The target is the SH2 domain of an SH2 domain-containing protein, a fold known for recognizing phosphotyrosine peptides. The site is an exposed strand with its neighboring strands and loops, which a 68-residue minibinder covers with an extended loop and two helices.

Target sequence: VYLNLYPETMSSKNRISDHFIDADIYRKPWYAGGCDRKTADDALFRLNKDGAFMVRKSSGHDAQQPYTLVVFYNGRVYNIPIRYIPSTQQYALGREKKGEEHFSSISKIIENHQRNPLVLIDSQSNAKEATKLCYPVKP

Starting binder: DEDENDFNYPFAYIPTPFQRALVLMYIELRREVEETGDEELQRMLEELNRIIDDYFKEDLKSYYDADQ

Co-folded model of the target and the binder:
């Protein structure tokens, strides 16, 4: 049995403090980094726990959608874009819409929805569900 | 294109704070109907669902069209 006594993320964090848009997510228990879509989805399906979630880098090349919130609820895994708004340096959850909520950081999105249910309307069945972000997962 | 592959999963519609309150109210009423079987509450639930669907119709349609 081996212990990893070299926390690589601490060294990286110290180097990136000056102007990164959201530098503190690297240490969050819910941040999965470059974990791909299939790995994230499979981990959540295997855990099978409502409110399990993680944030991963998006698979696309859209600079205005840098991350994806992945949430498990009622046998489904939802992949929800986290958009970056360069003009105000804020983030928004989901596709752009009038009246949407804006946040100063990804952590603020997560903290908000740990307290306030995330409403999920399934586009295929029109089912209306809600869940708080309860169980951070790192695959 | 890999961006389009992210849209192959079920999409969650993310409502505004006001829309969220309406949907949460619907969800609570649904739970109460499931627990009690009350027919008056069931009729109220069906009406609220219709109001939500009608009120948000264009937002939901836009979500579906973008998925295609």
């Amino acid at each position: 049995v081996y212990l990893n006594l070299y926390p690589e993320t601490m060294s990286s964090k110290n180097r990136i403090s000056d102007h990164f848009i959201d530098a503190d997510i690297y240490r969050k228990p819910w941040y999965a980094g470059g974990c791909d879509r299939k790995t994230a989805d499979d981990a959540l399906f295997r855990l099978n726990k409502d409110g399990a979630f993680m944030v991963r880098k998006s698979s696309g090349h859209d600079a205005q959608q840098p991350y994806t919130l992945v949430v498990f609820y009622n046998g489904r895994v939802y992949n929800i874009p986290i958009r970056y708004i360069p003009s105000t340096q804020q983030y928004a959850l989901g596709r752009e819409k009038k009246g949407e909520e804006h946040f100063s950081s990804i952590s603020k999105i997560i903290e908000n929805h740990q307290r306030n249910p995330l409403v999920l309307i399934d586009s295929q069945s029109n089912a209306k569900e809600a869940t708080k972000l309860c169980y951070p997962v790192k695959p | 294109d890999e961006d389009e592959n992210d849209f192959n999963y079920p999409f969650a519609y993310i409502p505004t704070p006001f829309q969220r309150a309406l949907v949460l109210m619907y969800i609570e009423l649904r739970r109460e109907v499931e627990e009690t079987g009350d027919e008056e509450l069931q009729r109220m639930l069906e009406e609220l669902n219709r109001i939500i669907d009608d009120y948000f119709k264009e937002d939901l349609k836009s979500y579906y069209d973008a998925d295609q």

At the start, binder F11 and Y13 form backbone hydrogen bonds with target S123 and I121, while the helices gather around target K128. Residues numbered above 68 always belong to the target, and mutations always to the binder. Nothing here is measured: structures and effects on binding are all computed.

The first step, N5->G, is predicted to be neutral. The asparagine only grazes target R37, whereas the glycine backbone hydrogen-bonds to it. Nearby, binder D6 gains a hydrogen bond to target S59 and binder D3 loses one to target G60, perhaps an even trade. The starting design stays.

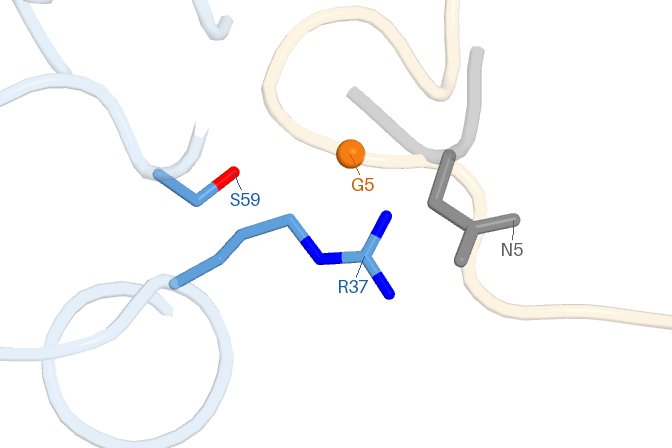
N5->G near target R37 and S59, with the old side chain in gray, the new in orange and target residues in blue. The close-ups each come from a single predicted structure, whose polar contacts are dashed; the description keeps to bonds found in a majority of the models.

D3->E with D53->N is expected to enhance affinity. In the loop, residue 3 trades its hydrogen bond to target G60 for packing against target S59. On helix 2, residue 53 replaces a salt bridge to K128 with a hydrogen bond from its uncharged amide. Neither mutation can be credited alone, and both are carried forward.

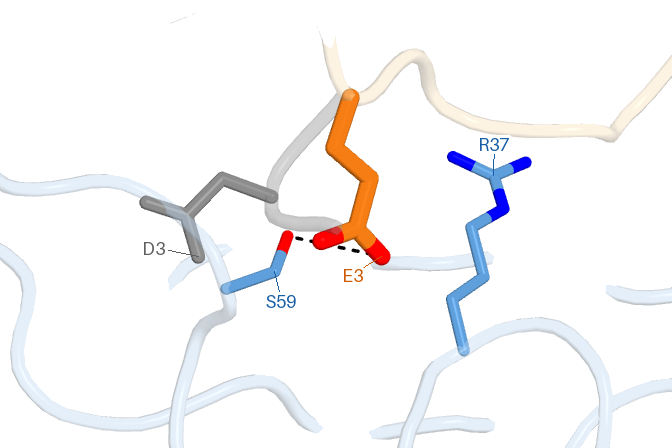
D3->E near target R37 and S59, with the old binder laid onto the new pose.

D59->Q, on helix 2, is computed to be favorable. The salt bridge to target K97 disappears and glutamine finds no lasting partner, but binder F11 gains packing on S123, and binder A12 on I80 and L120. The benefit may therefore come indirectly, from a better-seated loop. This becomes the best design so far.

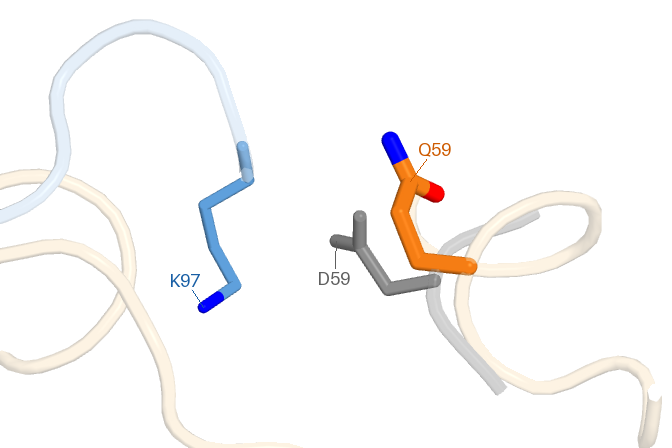
D59->Q beside target K97.

With R20->F and L24->I on helix 1, the design is expected to be a much weaker binder. R20 forms a salt bridge with target E101, and both original residues rest on V119. Phenylalanine lies against P117 instead, isoleucine only brushes A130, and the pose shifts. Hydrophobic bulk apparently cannot replace the original mix of charge and fit.

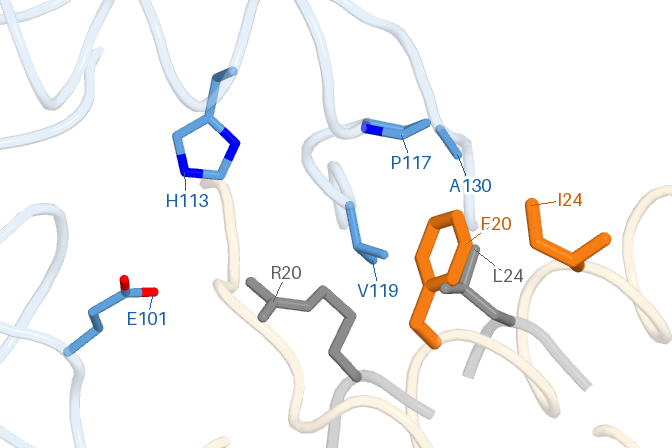
R20->F and L24->I with target E101, P117, V119 and A130.

R30->N plus Q68->E is predicted to diminish binding sharply. From helix 1, R30 reaches the backbone of target K128 and pairs with E129; the shorter, uncharged asparagine does neither. Residue 68 has no lasting contact in either form, so losing the arginine is the likelier cause.

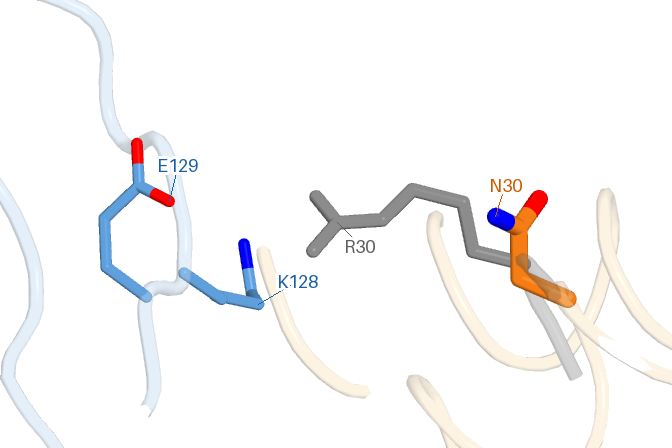
R30->N beside target K128 and E129.

The loop mutations F7->W and I14->K are together predicted to be strongly deleterious. F7 has no stable partner, while I14 nestles against target I80 and G94. Burying a charge there would plausibly be costly, but the variant cannot be placed reliably on the target, so its contacts are unknown.

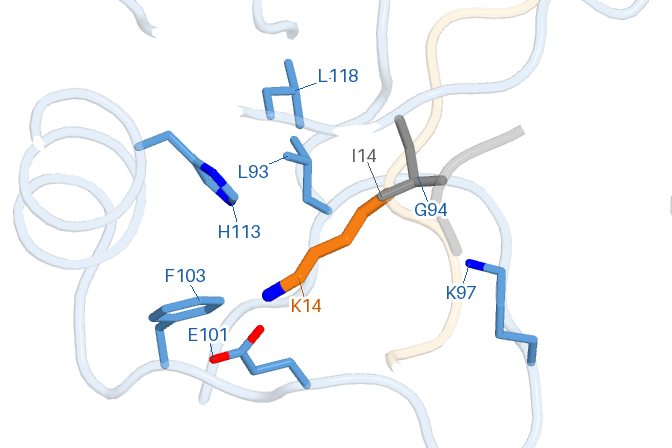
I14->K near target L93, G94 and K97, with the variant laid onto the earlier design's pose.

A12->I with L60->A is expected to reduce affinity. The small A12 fits against target Y78, I80 and L120, and L60 on helix 2 covers I121. Afterward the loop slips by one residue: binder P10 and I12 take over the backbone pairing with S123 and I121. Crowding at 12, lost packing at 60, or both could be responsible.

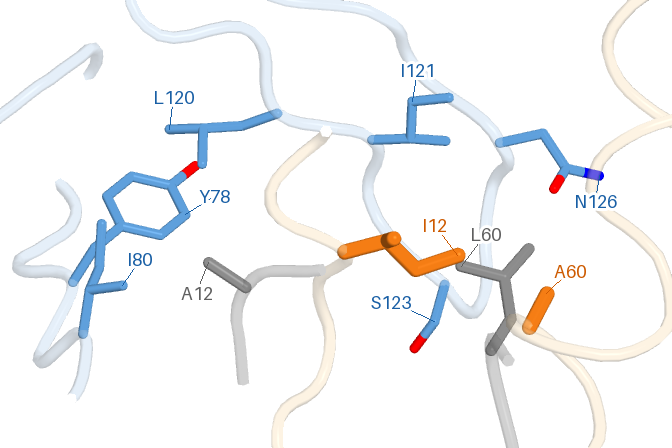
A12->I and L60->A with target Y78, I80, L120 and I121.

Combining Y9->N and A12->D is computed to be highly unfavorable. Residue 9 leaves target R37 for S123, and D12 forms a salt bridge with R76 while giving up I80 and L120. The binder shifts, and its F11 loses the backbone bonds to S123. The new polar contacts seem poor compensation for a displaced loop.

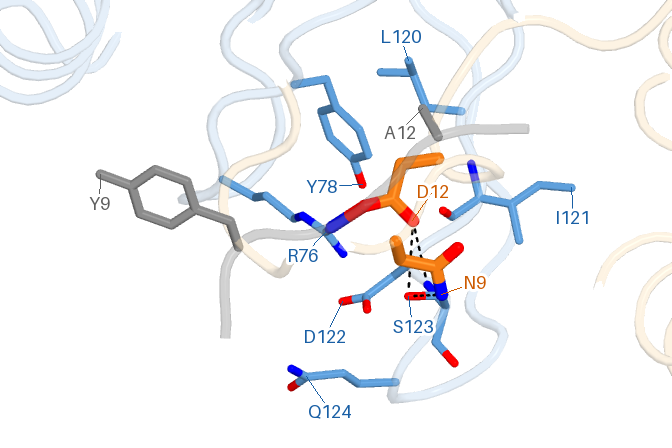
A12->D and Y9->N with target R76, Y78, L120 and S123.

E4->G and I14->E are expected to make a far weaker binder. Residue 4 gives up only a glancing contact with target R37. Glutamate at 14, however, leaves I80 and G94 to lie against K97, and the loop's backbone pairing breaks as the pose moves. Together with the lysine variant, this suggests that position 14 suits neither charge.

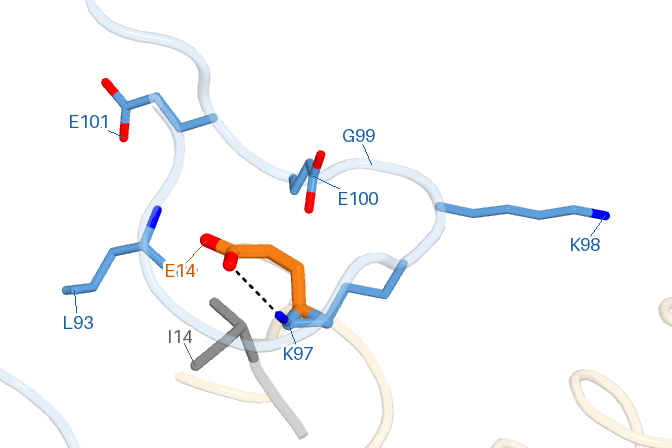
I14->E near target L93, K97 and E101, with the old binder laid onto the new pose.

On helix 2, F56->I with Q59->D is predicted to boost binding. Isoleucine keeps the packing on target I121, the restored aspartate only skims K97, and binder Y63 gains hydrogen bonds to the backbone of R95 and E96. Both mutations are kept. The new best design so far differs from that of the second step only at 56, which points to isoleucine as the benefit, perhaps because its smaller size lets the helix settle.

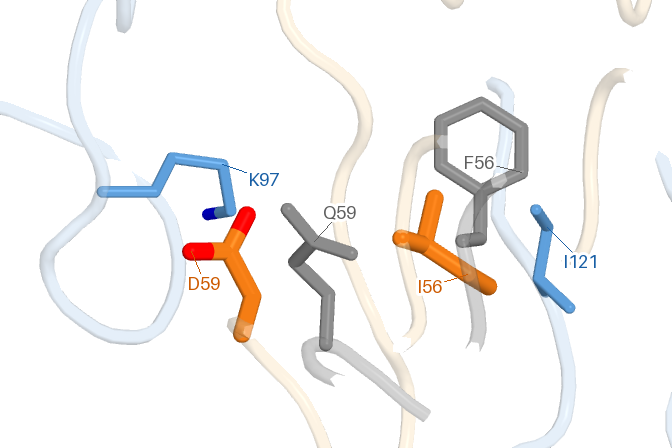
F56->I and Q59->D with target K97 and I121.

E2->V with L60->E is expected to reduce affinity greatly. Residue 2 stays unengaged, and residue 60 loses only a faint touch on target S123, so direct contacts explain little. Elsewhere, binder A12 parts from L120 and binder V23 from I121. Both variants replacing L60 fare worse, hinting at a supporting role for this leucine.

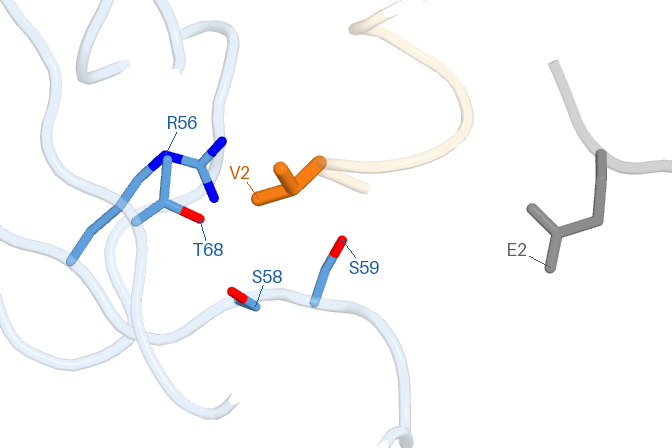
E2->V near target R56, S58 and S59, with the old binder laid onto the new pose.

The pair E2->Y and Y9->N is predicted to be neutral and is not kept. Residue 2 again has no partner, and residue 9 sheds only a marginal contact with target Q124. This tolerance suggests that A12->D and L60->E were the damaging members of their pairs.

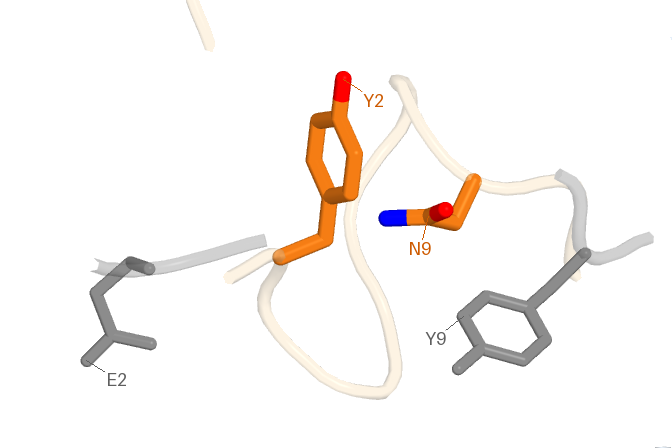
Y9->N and E2->Y, with the old binder laid onto the new pose.

I27->V with A66->L is computed to be very unfavorable. On helix 1, I27 spans target K128, E129 and A130, whereas valine, one carbon smaller, reaches only E129. On helix 2, leucine packs against R95, but binder Y63 loses its hold on R95 and E96. Either change could account for the cost.

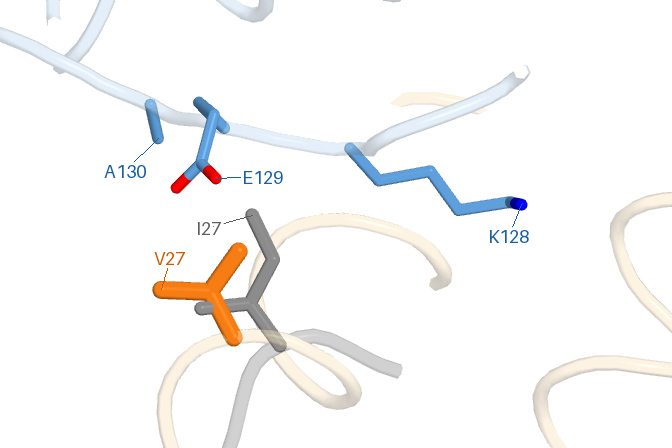
I27->V beside target K128, E129 and A130.

Y13->D and P17->L are predicted to be severely deleterious together. The tyrosine lies against target K97 and I121, and the proline, at the start of helix 1, against E101. Aspartate keeps the backbone bond to I121 and adds a salt bridge to K97, but the packing on I121 is lost, leucine finds no partner, and the pose shifts. Lost packing may outweigh the new charge pair.

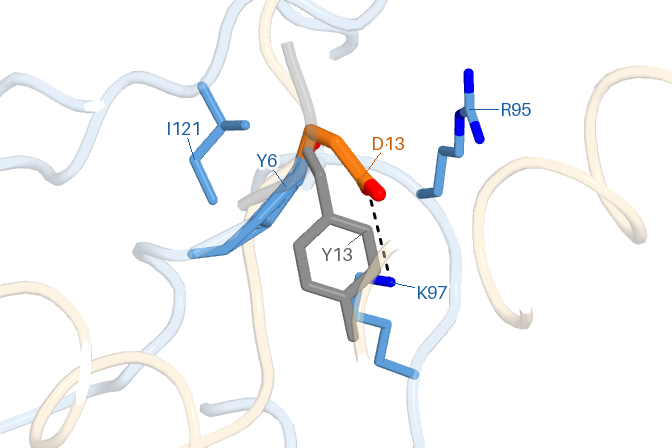
Y13->D with target R95, K97 and I121.

I27->W alone is predicted to diminish binding greatly. Tryptophan retains the isoleucine's partners and adds target V119, but its neighbors pay: binder V23 loses I121, L24 loses V119, and R30 loses the K128 backbone. The large ring probably props helix 1 away from the surface. With the valine result, this suggests a narrow size preference.

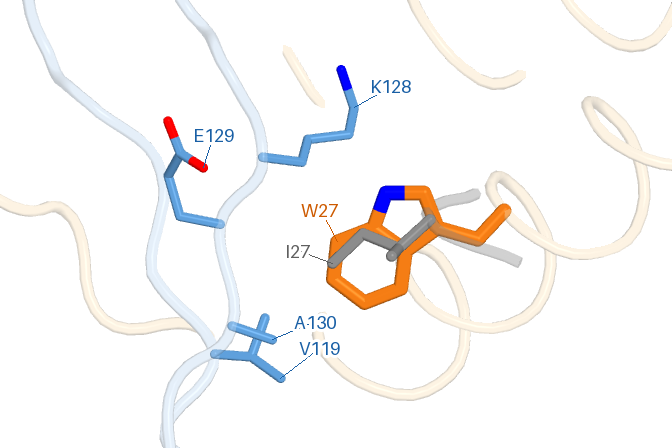
I27->W with target V119, K128, E129 and A130.

The variant with Q19->N and D59->N is expected to be a much weaker binder. Both original residues, one on each helix, merely graze target K97; afterward N19 has no partner and N59 brushes K98. Binder A12, V23 and I27 each lose some packing, but the slight contacts at the mutated positions do not explain so large an effect.

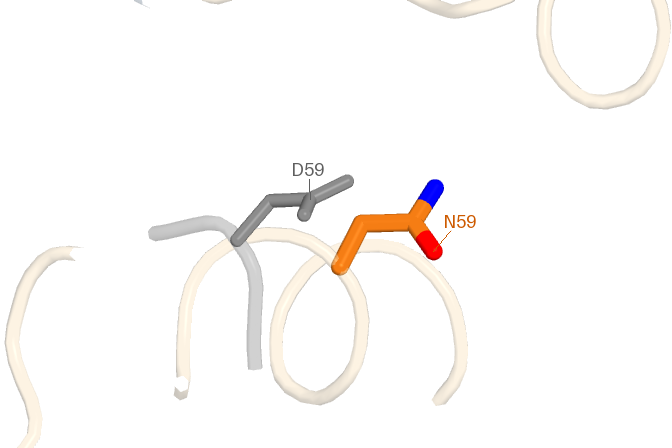
D59->N, with the old binder laid onto the new pose.

N49->E with N53->D is computed to be strongly unfavorable. Both helix 2 amides hydrogen-bond to target K128, and both acids form salt bridges with it. That looks attractive locally, yet binder F11 and Y13 lose their backbone pairing with the target strand. Two neighboring acids competing for one lysine may disturb how the binder sits.

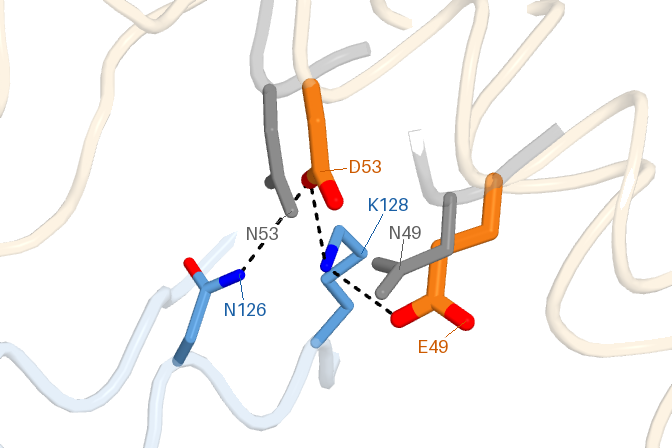
N53->D and N49->E with target N126 and K128.

Y26->L, on helix 1, is expected to reduce affinity substantially. Either side chain touches target K128, but with leucine, binder A12 loses I80 and L120, and binder V23 loses I121. A flat aromatic ring may support the lysine's long chain, and the surrounding interface, better than a branched group does.

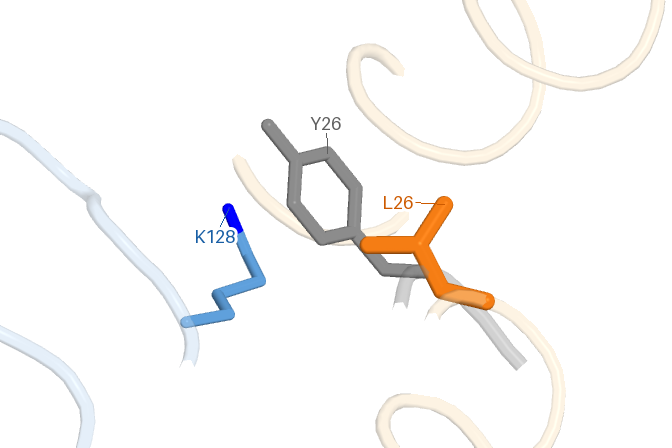
Y26->L beside target K128.

A66->T is predicted to leave binding about the same and is not adopted. Alanine, near the end of helix 2, scarcely reaches target R95, and threonine makes no lasting contact, so little is gained or lost.

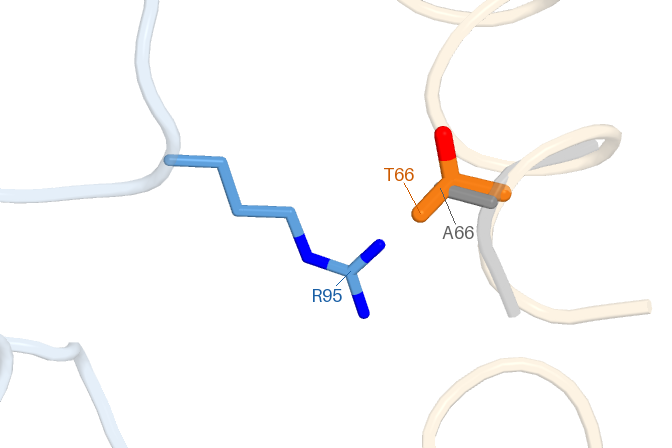
A66->T near target R95.

The best design overall comes from the tenth step and carries D3->E, D53->N and F56->I, with position 59 back to aspartate. It is expected to be a much stronger binder than the start, and its interface is modelled with confidence.

Final binder: DEEENDFNYPFAYIPTPFQRALVLMYIELRREVEETGDEELQRMLEELNRIINDYIKEDLKSYYDADQ

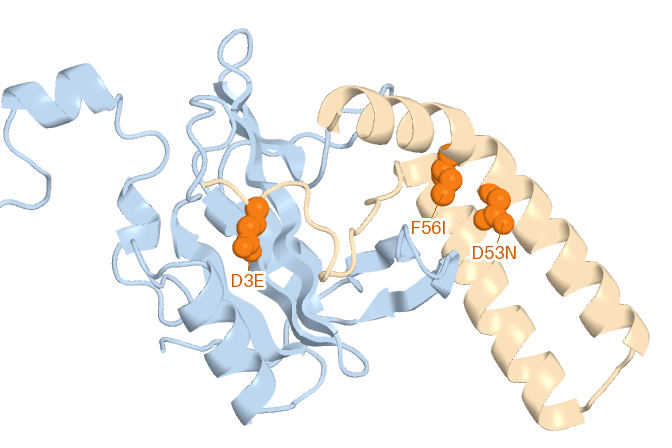
The whole final complex, with the target in pale blue, the binder in pale orange and side chains that differ from the start as orange spheres.

For this target, the predictions favor a binder loop whose backbone pairs in register with target S123 and I121 through F11 and Y13. They favor a small residue at 12, an aromatic at 13 and an uncharged, hydrophobic one at 14, though these preferences are inferred from paired mutations. On helix 1, they favor arginines at 20 and 30 to reach target E101 and E129, leucine at 24 against V119, tyrosine at 26 and a medium-sized isoleucine at 27. On helix 2, they favor neutral amides at 49 and 53 around target K128, isoleucine at 56 against I121, and probably leucine at 60.

Binder positions 2, 5, 9 and 66 each tolerate at least one substitution. The changes to avoid are charge at 12 to 14, a larger or smaller residue at 27, and any new salt bridge that comes at the expense of the loop's backbone pairing.